User: How does a binder cover a site that mixes greasy loop leucines with histidines and acidic side chains? The target is a YoeB family toxin from a Herbaspirillum type II toxin-antitoxin system, and the design is a 93-residue minibinder.

Target: MKLLLTPGAAEDLDFWQATDRPFAEKICRILRKLKHGQPLPGHQITQLPLNLHGLNAVRVSAEHRIVFERLRDDIIVHQCRFHI

Starting binder: SRRARRRRLLGQLGRLSAAALNYHIAKERIGELSPEKLELLRREIGSRIEELKAGLSPENAAAVDAIFAFESIEDWSEARRRRDALRERIAAA

Predicted structure:
């Protein structure tokens, strides 16, 4: 199982790494758990409206989400900054 | 309050942005989604555009139209950057 970042998600992670490293580490920890199929206690996961592609949002904080999908055996991360 | 209004507008922008992301992915994978599902998503985006614009200044409302009604966006990265700039303006107001 691979976890892949879109260009947009990579830009978001670069932003966090440059501006708030502890938050970037929190995001990376969540991404590792997603990649390894581990539970995410304390992080609400919701489906996006009209979820035509299996897109999900993981709550990281009040203001930020990780948006991802499962495509075959891979996880594709689309965004990890801002509310959706 | 001003803070509550800001939070509401930012939430609306986030939900609109999520619907636009779904549409962008669906267009890139046209053979995987039915035309009916694409039309439902287009209608949701239109509805969310109008809802958000109702709470914005004319200038910010025009920005919403430019960001989300621009179906010829060459890549999603540009739409994201314009959305983030608008988000910052709403947050600062």
């Amino acid at each position: 199982m691979k976890l892949l970042l879109t260009p947009g998600a990579a830009e978001d992670l670069d932003f966090w790494q440059a501006t708030d490293r502890p938050f970037a580490e929190k995001i990376c920890r969540i991404l590792r758990k997603l990649k390894h199929g581990q539970p995410l206690p304390g992080h609400q996961i919701t489906q996006l409206p009209l979820n035509l592609h299996g897109l999900n949002a993981v709550r990281v904080s009040a203001e930020h989400r990780i948006v991802f999908e499962r495509l075959r055996d891979d996880i594709i991360v689309h965004q990890c900054r801002f509310h959706i | 309050s001003r803070r509550a209004r800001r939070r509401r507008l930012l939430g609306q922008l986030g939900r609109l942005s999520a619907a636009a992301l779904n549409y962008h992915i669906a267009k890139e994978r046209i053979g995987e989604l039915s035309p009916e599902k694409l039309e439902l998503l287009r209608r949701e985006i239109g509805s969310r555009i109008e809802e958000l614009k109702a709470g914005l200044s004319p200038e910010n409302a025009a920005a919403v139209d430019a960001i989300f009604a621009f179906e010829s966006i060459e890549d999603w990265s540009e739409a994201r950057r314009r959305r983030d700039a608008l988000r910052e303006r709403i947050a600062a107001a």

Expert: It has to bury nonpolar surface while giving partners to the polar groups it covers. The structures and binding effects discussed here are computed, not measured.

User: Binder G11, in helix 1, and loop residue I30 have no stable target contacts. True or false: G11L/I30P is predicted to bind less tightly than the starting template.

Expert: False; predicted binding is far tighter, and this mutant becomes the template. Neither new residue makes a lasting contact, so contacts don't explain the gain. Leucine may steady the helix, or proline the loop.

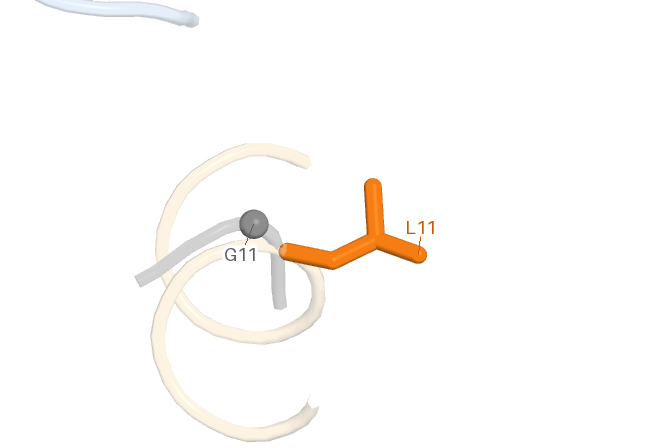
G11L, with no target residue near enough to draw; close-ups show old side chains gray, new ones orange and target residues blue. Here and below, any dashes link polar atoms that lie close in one sampled model; the description keeps to bonds found in a majority of the models.

User: S17 grazes target I84, and R83 grazes target Q79. What's the likely effect of S17Y/R83H?

Expert: A large predicted loss in binding. No reliable complex emerges; tyrosine may crowd the interface, or histidine may lack arginine's reach.

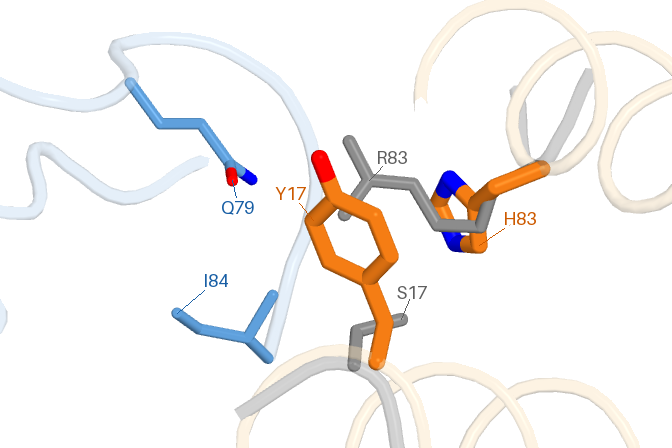
S17Y/R83H beside target Q79 and I84.

User: A18, in helix 1, rests on target L48, and loop residue E32 hydrogen-bonds to target H53. Would you expect A18M/E32N to help?

Expert: Yes, it is predicted to help, and it becomes the template. M18 reaches target L48, V67 and I84, while N32 has no stable contact. Binder L11 gains target H83, and binder L33 loses target H53. Methionine plausibly fills a nonpolar hollow, though its effect isn't separated from that of E32N.

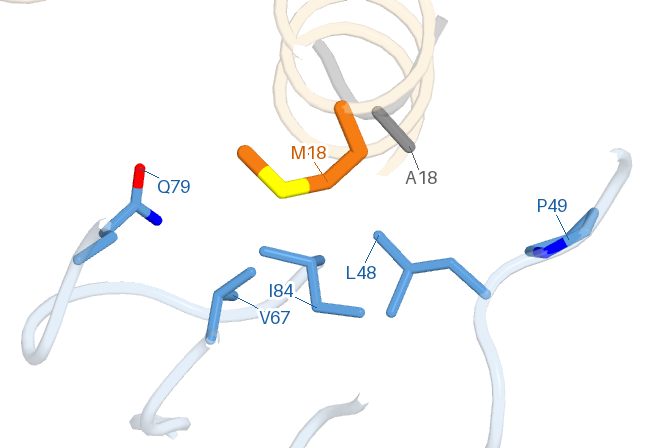
A18M among target L48, P49, V67, Q79 and I84.

User: L21, in helix 1, lies against target L55 and H78. R80, in helix 5, hydrogen-bonds to the target's G8 backbone and pairs with its E11 and D12. Where does L21K/R80N land relative to the template?

Expert: Far below it in predicted binding. The binder sits differently, and neither new residue holds a contact. Charging a nonpolar contact and removing salt bridges could both be costly.

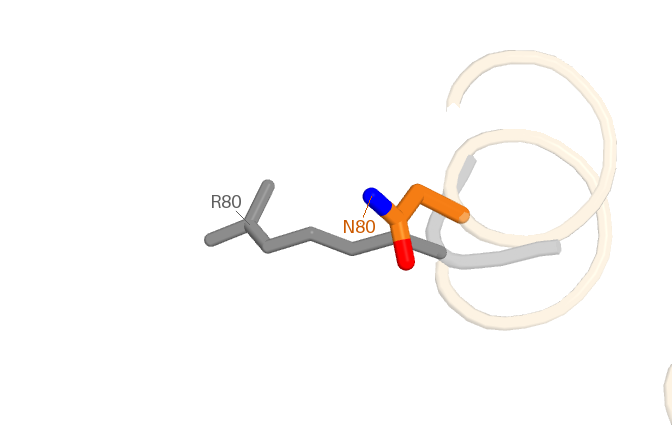
R80N, with the old binder laid onto the new pose and no target residue near enough to draw.

User: I25, in helix 1, touches target H53, L55 and H78. Loop residue R29 forms a salt bridge with target E69 and leans on target L71. Before I order I25T/R29M, does it hurt binding?

Expert: Yes, predicted binding suffers badly, with no dependable placement. Threonine offers less nonpolar surface and methionine has no charge; either could be responsible.

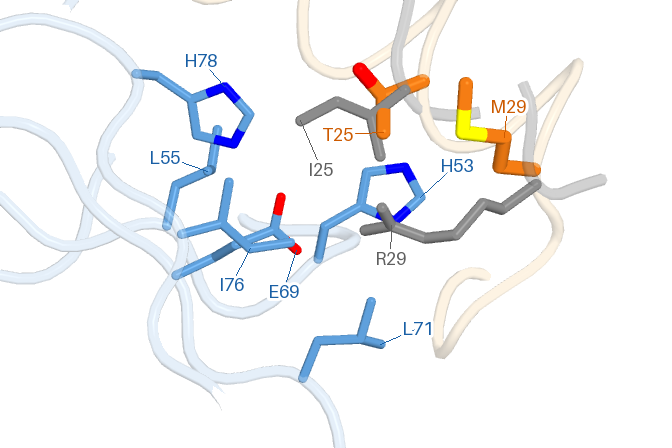
I25T/R29M laid onto the earlier pose, near target H53, L55, E69 and H78.

User: R29K/K37Q alters that same arginine and K37, which meets target L52 from helix 2. True or false: it is expected to bind less tightly than the template.

Expert: True, far less tightly in the prediction, and its position is uncertain. Lysine keeps the charge but lacks arginine's reach and forked hydrogen-bonding group, which may matter at target E69. K37Q could also contribute.

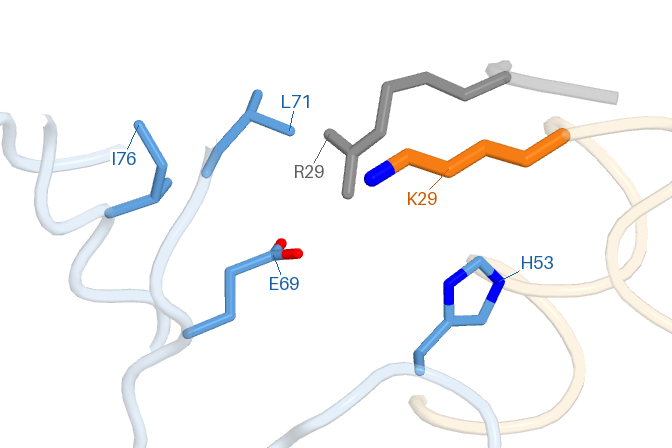
R29K near target H53, E69, L71 and I76.

User: What's the likely effect of R29L/L33I? Besides the partner of target E69, it changes a loop leucine resting on target L52.

Expert: Likely a large loss in computed binding. No trustworthy arrangement appears. Leucine cannot form a salt bridge, and isoleucine's branching near the backbone may suit the loop poorly.

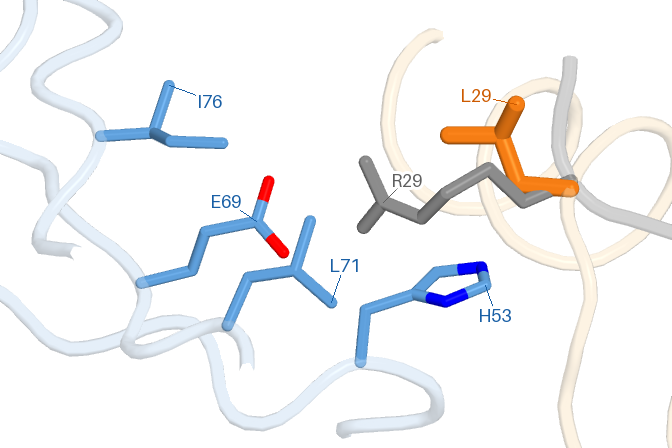
R29L laid onto the earlier pose, near target E69 and L71.

User: N22, in helix 1, makes hydrogen bonds with the target's L50 backbone and its H53. Would you expect N22Q/R29H, which also changes the bridge to target E69, to help?

Expert: No, it is predicted to hinder engagement severely. The new contacts are unresolved, but glutamine may overshoot the target backbone, while histidine is shorter than arginine and mostly neutral.

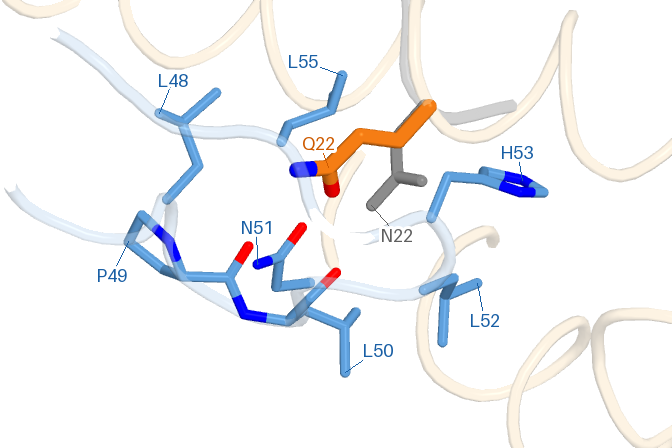
N22Q laid onto the earlier pose, beside target P49, L50, H53 and L55.

User: L33 touches target L52, and binder R81, in helix 5, pairs with target E11. Where does L33A/R81E land?

Expert: Far below the template, by prediction, without a convincing complex. Alanine probably covers less of target L52, and glutamate may repel target E11.

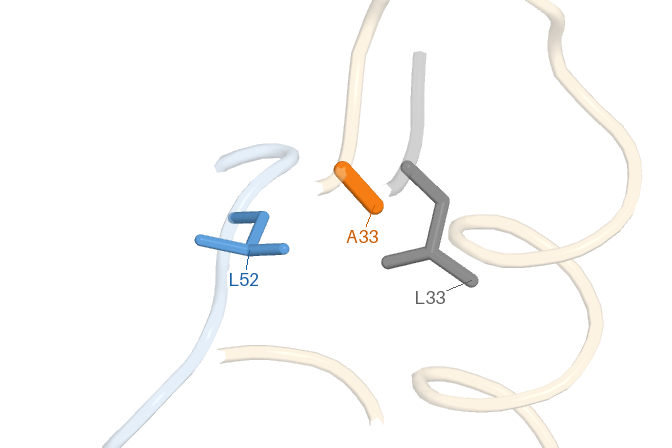
L33A beside target L52.

User: R80 holds target G8, E11 and D12, while D84 only brushes target F82. Before I order R80F/D84G, does it hurt?

Expert: Yes, modelled binding drops sharply, and no clear pose emerges. Phenylalanine cannot replace arginine's polar bonds, and glycine may loosen helix 5.

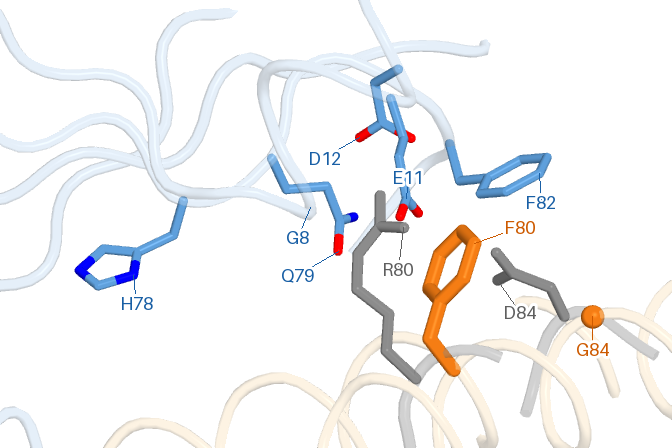
R80F/D84G laid onto the earlier pose, near target G8, E11, D12 and F82.

User: R87, in helix 5, lies against target F82, and R29 still pairs with target E69. True or false: R29I/R87Y has weaker predicted binding than the template.

Expert: True, by a wide margin. The geometry is unreliable, so the cause is a guess: isoleucine forfeits the salt bridge, and tyrosine may fit target F82 less well than a flexible cation does.

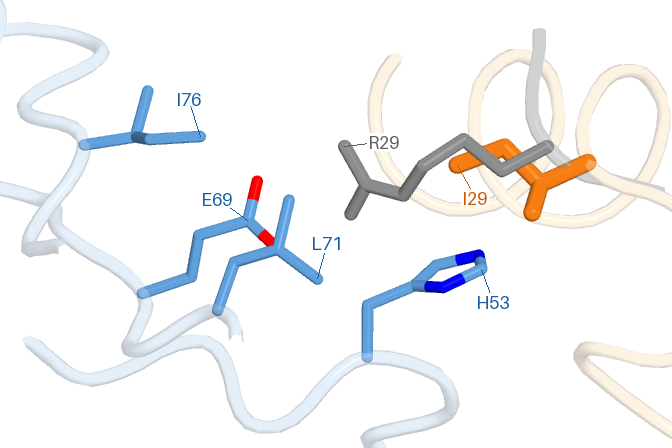
R29I laid onto the earlier pose, near target E69 and L71.

User: What's the likely effect of R29Y/D84N, at the contacts with target E69, L71 and, faintly, F82?

Expert: A large predicted loss, with no settled placement. Tyrosine can donate a hydrogen bond but probably cannot stand in for the charge pair. D84N looks milder, though its share is unknown.

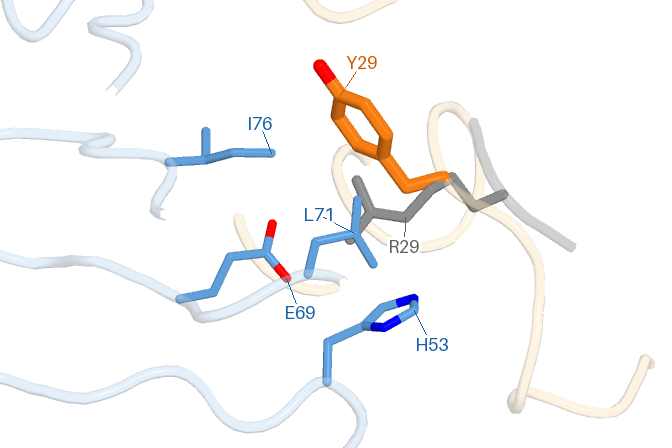
R29Y near target H53, E69, L71 and I76.

User: L21 sits on target L55 and H78, and L40, in helix 2, skims target L50. Would you expect L21Y/L40A to help?

Expert: No, engagement is predicted to be much poorer, and the complex is ill-defined. Tyrosine may be too bulky and polar here. With the earlier lysine mutant, this suggests a preference for leucine at 21, although both carry another substitution.

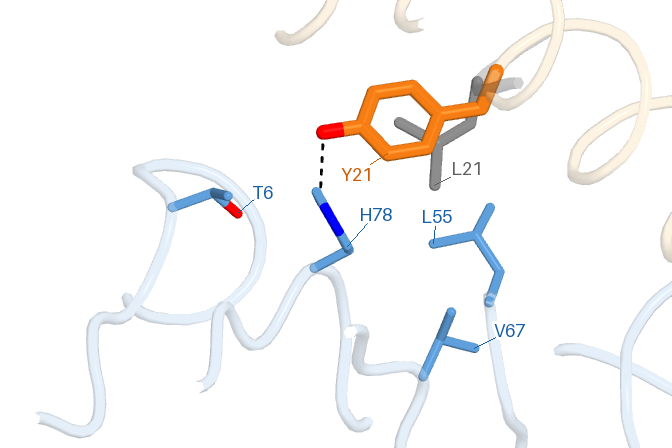
L21Y among target T6, L55, V67 and H78.

User: L40Q/A79V changes that light contact with target L50, plus a helix 5 alanine with no stable target partner. Where does it land?

Expert: Above the template in predicted binding, so both substitutions carry forward. Q40 settles against target L50, V79 makes no lasting contact, and binder R81 loses its bridge to target E11. Glutamine may suit an interface edge, laying its methylenes on leucine with its amide in water, but valine could also contribute indirectly.

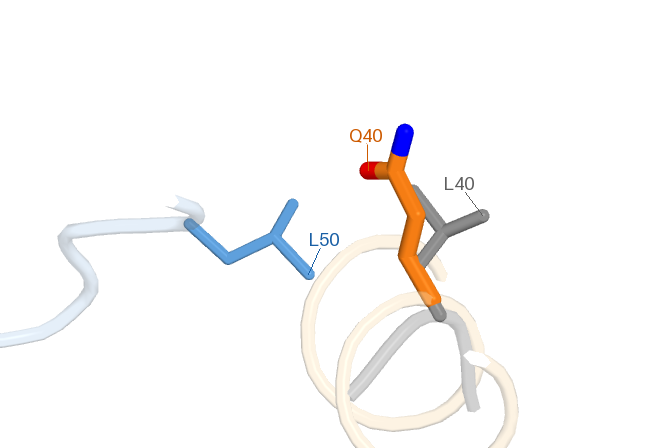
L40Q beside target L50.

User: In this template, L11 touches target H83, while N22 bonds to the target's L50 backbone and rests on its L55. Before I order L11V/N22F, does it hurt?

Expert: Yes, predicted binding suffers greatly. V11 loses its contact, and F22 meets target H53 and L55 without the hydrogen bond. Binder I25 and A26 also let go of target H53, and binder E44 of target L50. The ring may displace a loop that asparagine holds in place.

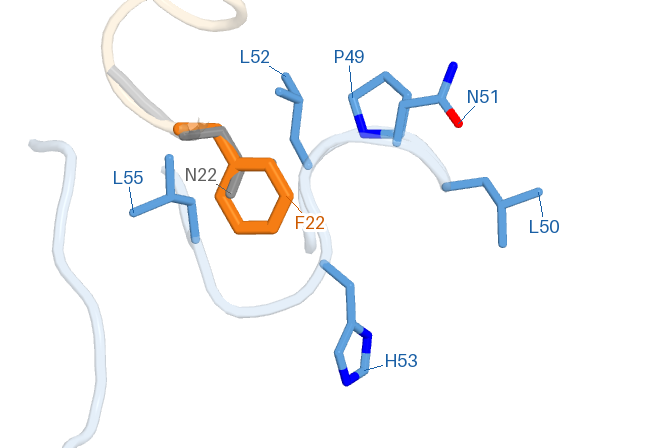
N22F beside target P49, L50, N51, L52, H53 and L55.

User: L33 rests on target L52, and R87 on target F82. True or false: L33I/R87N is expected to bind less tightly than the template.

Expert: True; computed binding is far weaker. I33 keeps target L52, but N87 has no stable partner. Binder Q40 and E44 lose target L50, and binder R81 replaces R80 at target E11. New contacts from binder I25 to target E69 and binder A26 to target L52 apparently don't compensate. Asparagine may be too short to reach target F82, though L33I could also shift the interface.

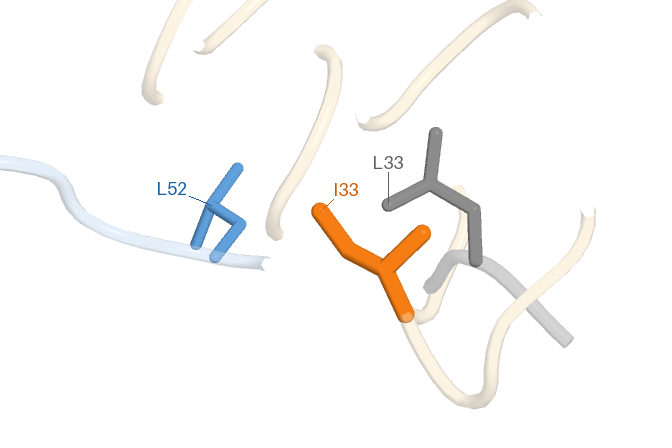
L33I beside target L52, with the old binder laid onto the new pose.

User: Which design comes out best overall?

Expert: The one carrying G11L/A18M/I30P/E32N/L40Q/A79V. It is predicted to bind far better than the start, with a confidently modelled interface.

Final binder: SRRARRRRLLLQLGRLSMAALNYHIAKERPGNLSPEKLEQLRREIGSRIEELKAGLSPENAAAVDAIFAFESIEDWSEVRRRRDALRERIAAA

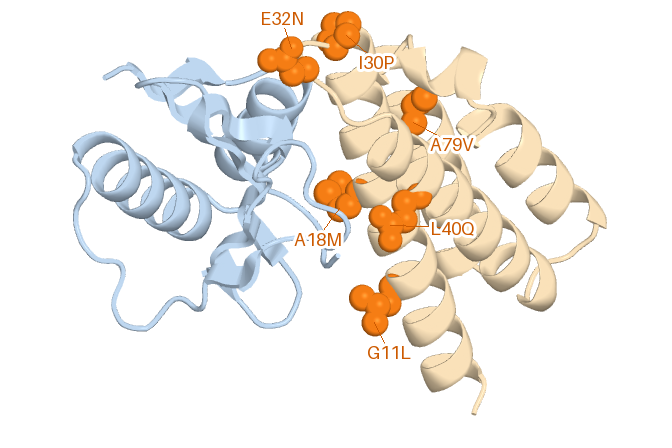
The final complex, with the target pale blue, the binder pale orange and side chains that differ from the start as orange spheres.

User: What does this target want from a binder?

Expert: The predictions favor nonpolar side chains along helix 1: M18 against target L48, V67 and I84, and L21 and I25 over target L55 and H78. Among them, the small amide of N22 bonds to the target's L50 backbone. Binder L33, K37, Q40, L41 and E44 cover target L50 and L52, using leucines or the carbon stems of long polar residues.

They also favor arginines: binder R29 at target E69, R80 at target E11 and D12, and R87 on target F82. Every mutant replacing R29 fares far worse, even with lysine.

They disfavor removing those arginines, putting charge or a ring at 21, enlarging 22, or making 25 small and polar. Because substitutions come in pairs, each preference for a single position remains an inference.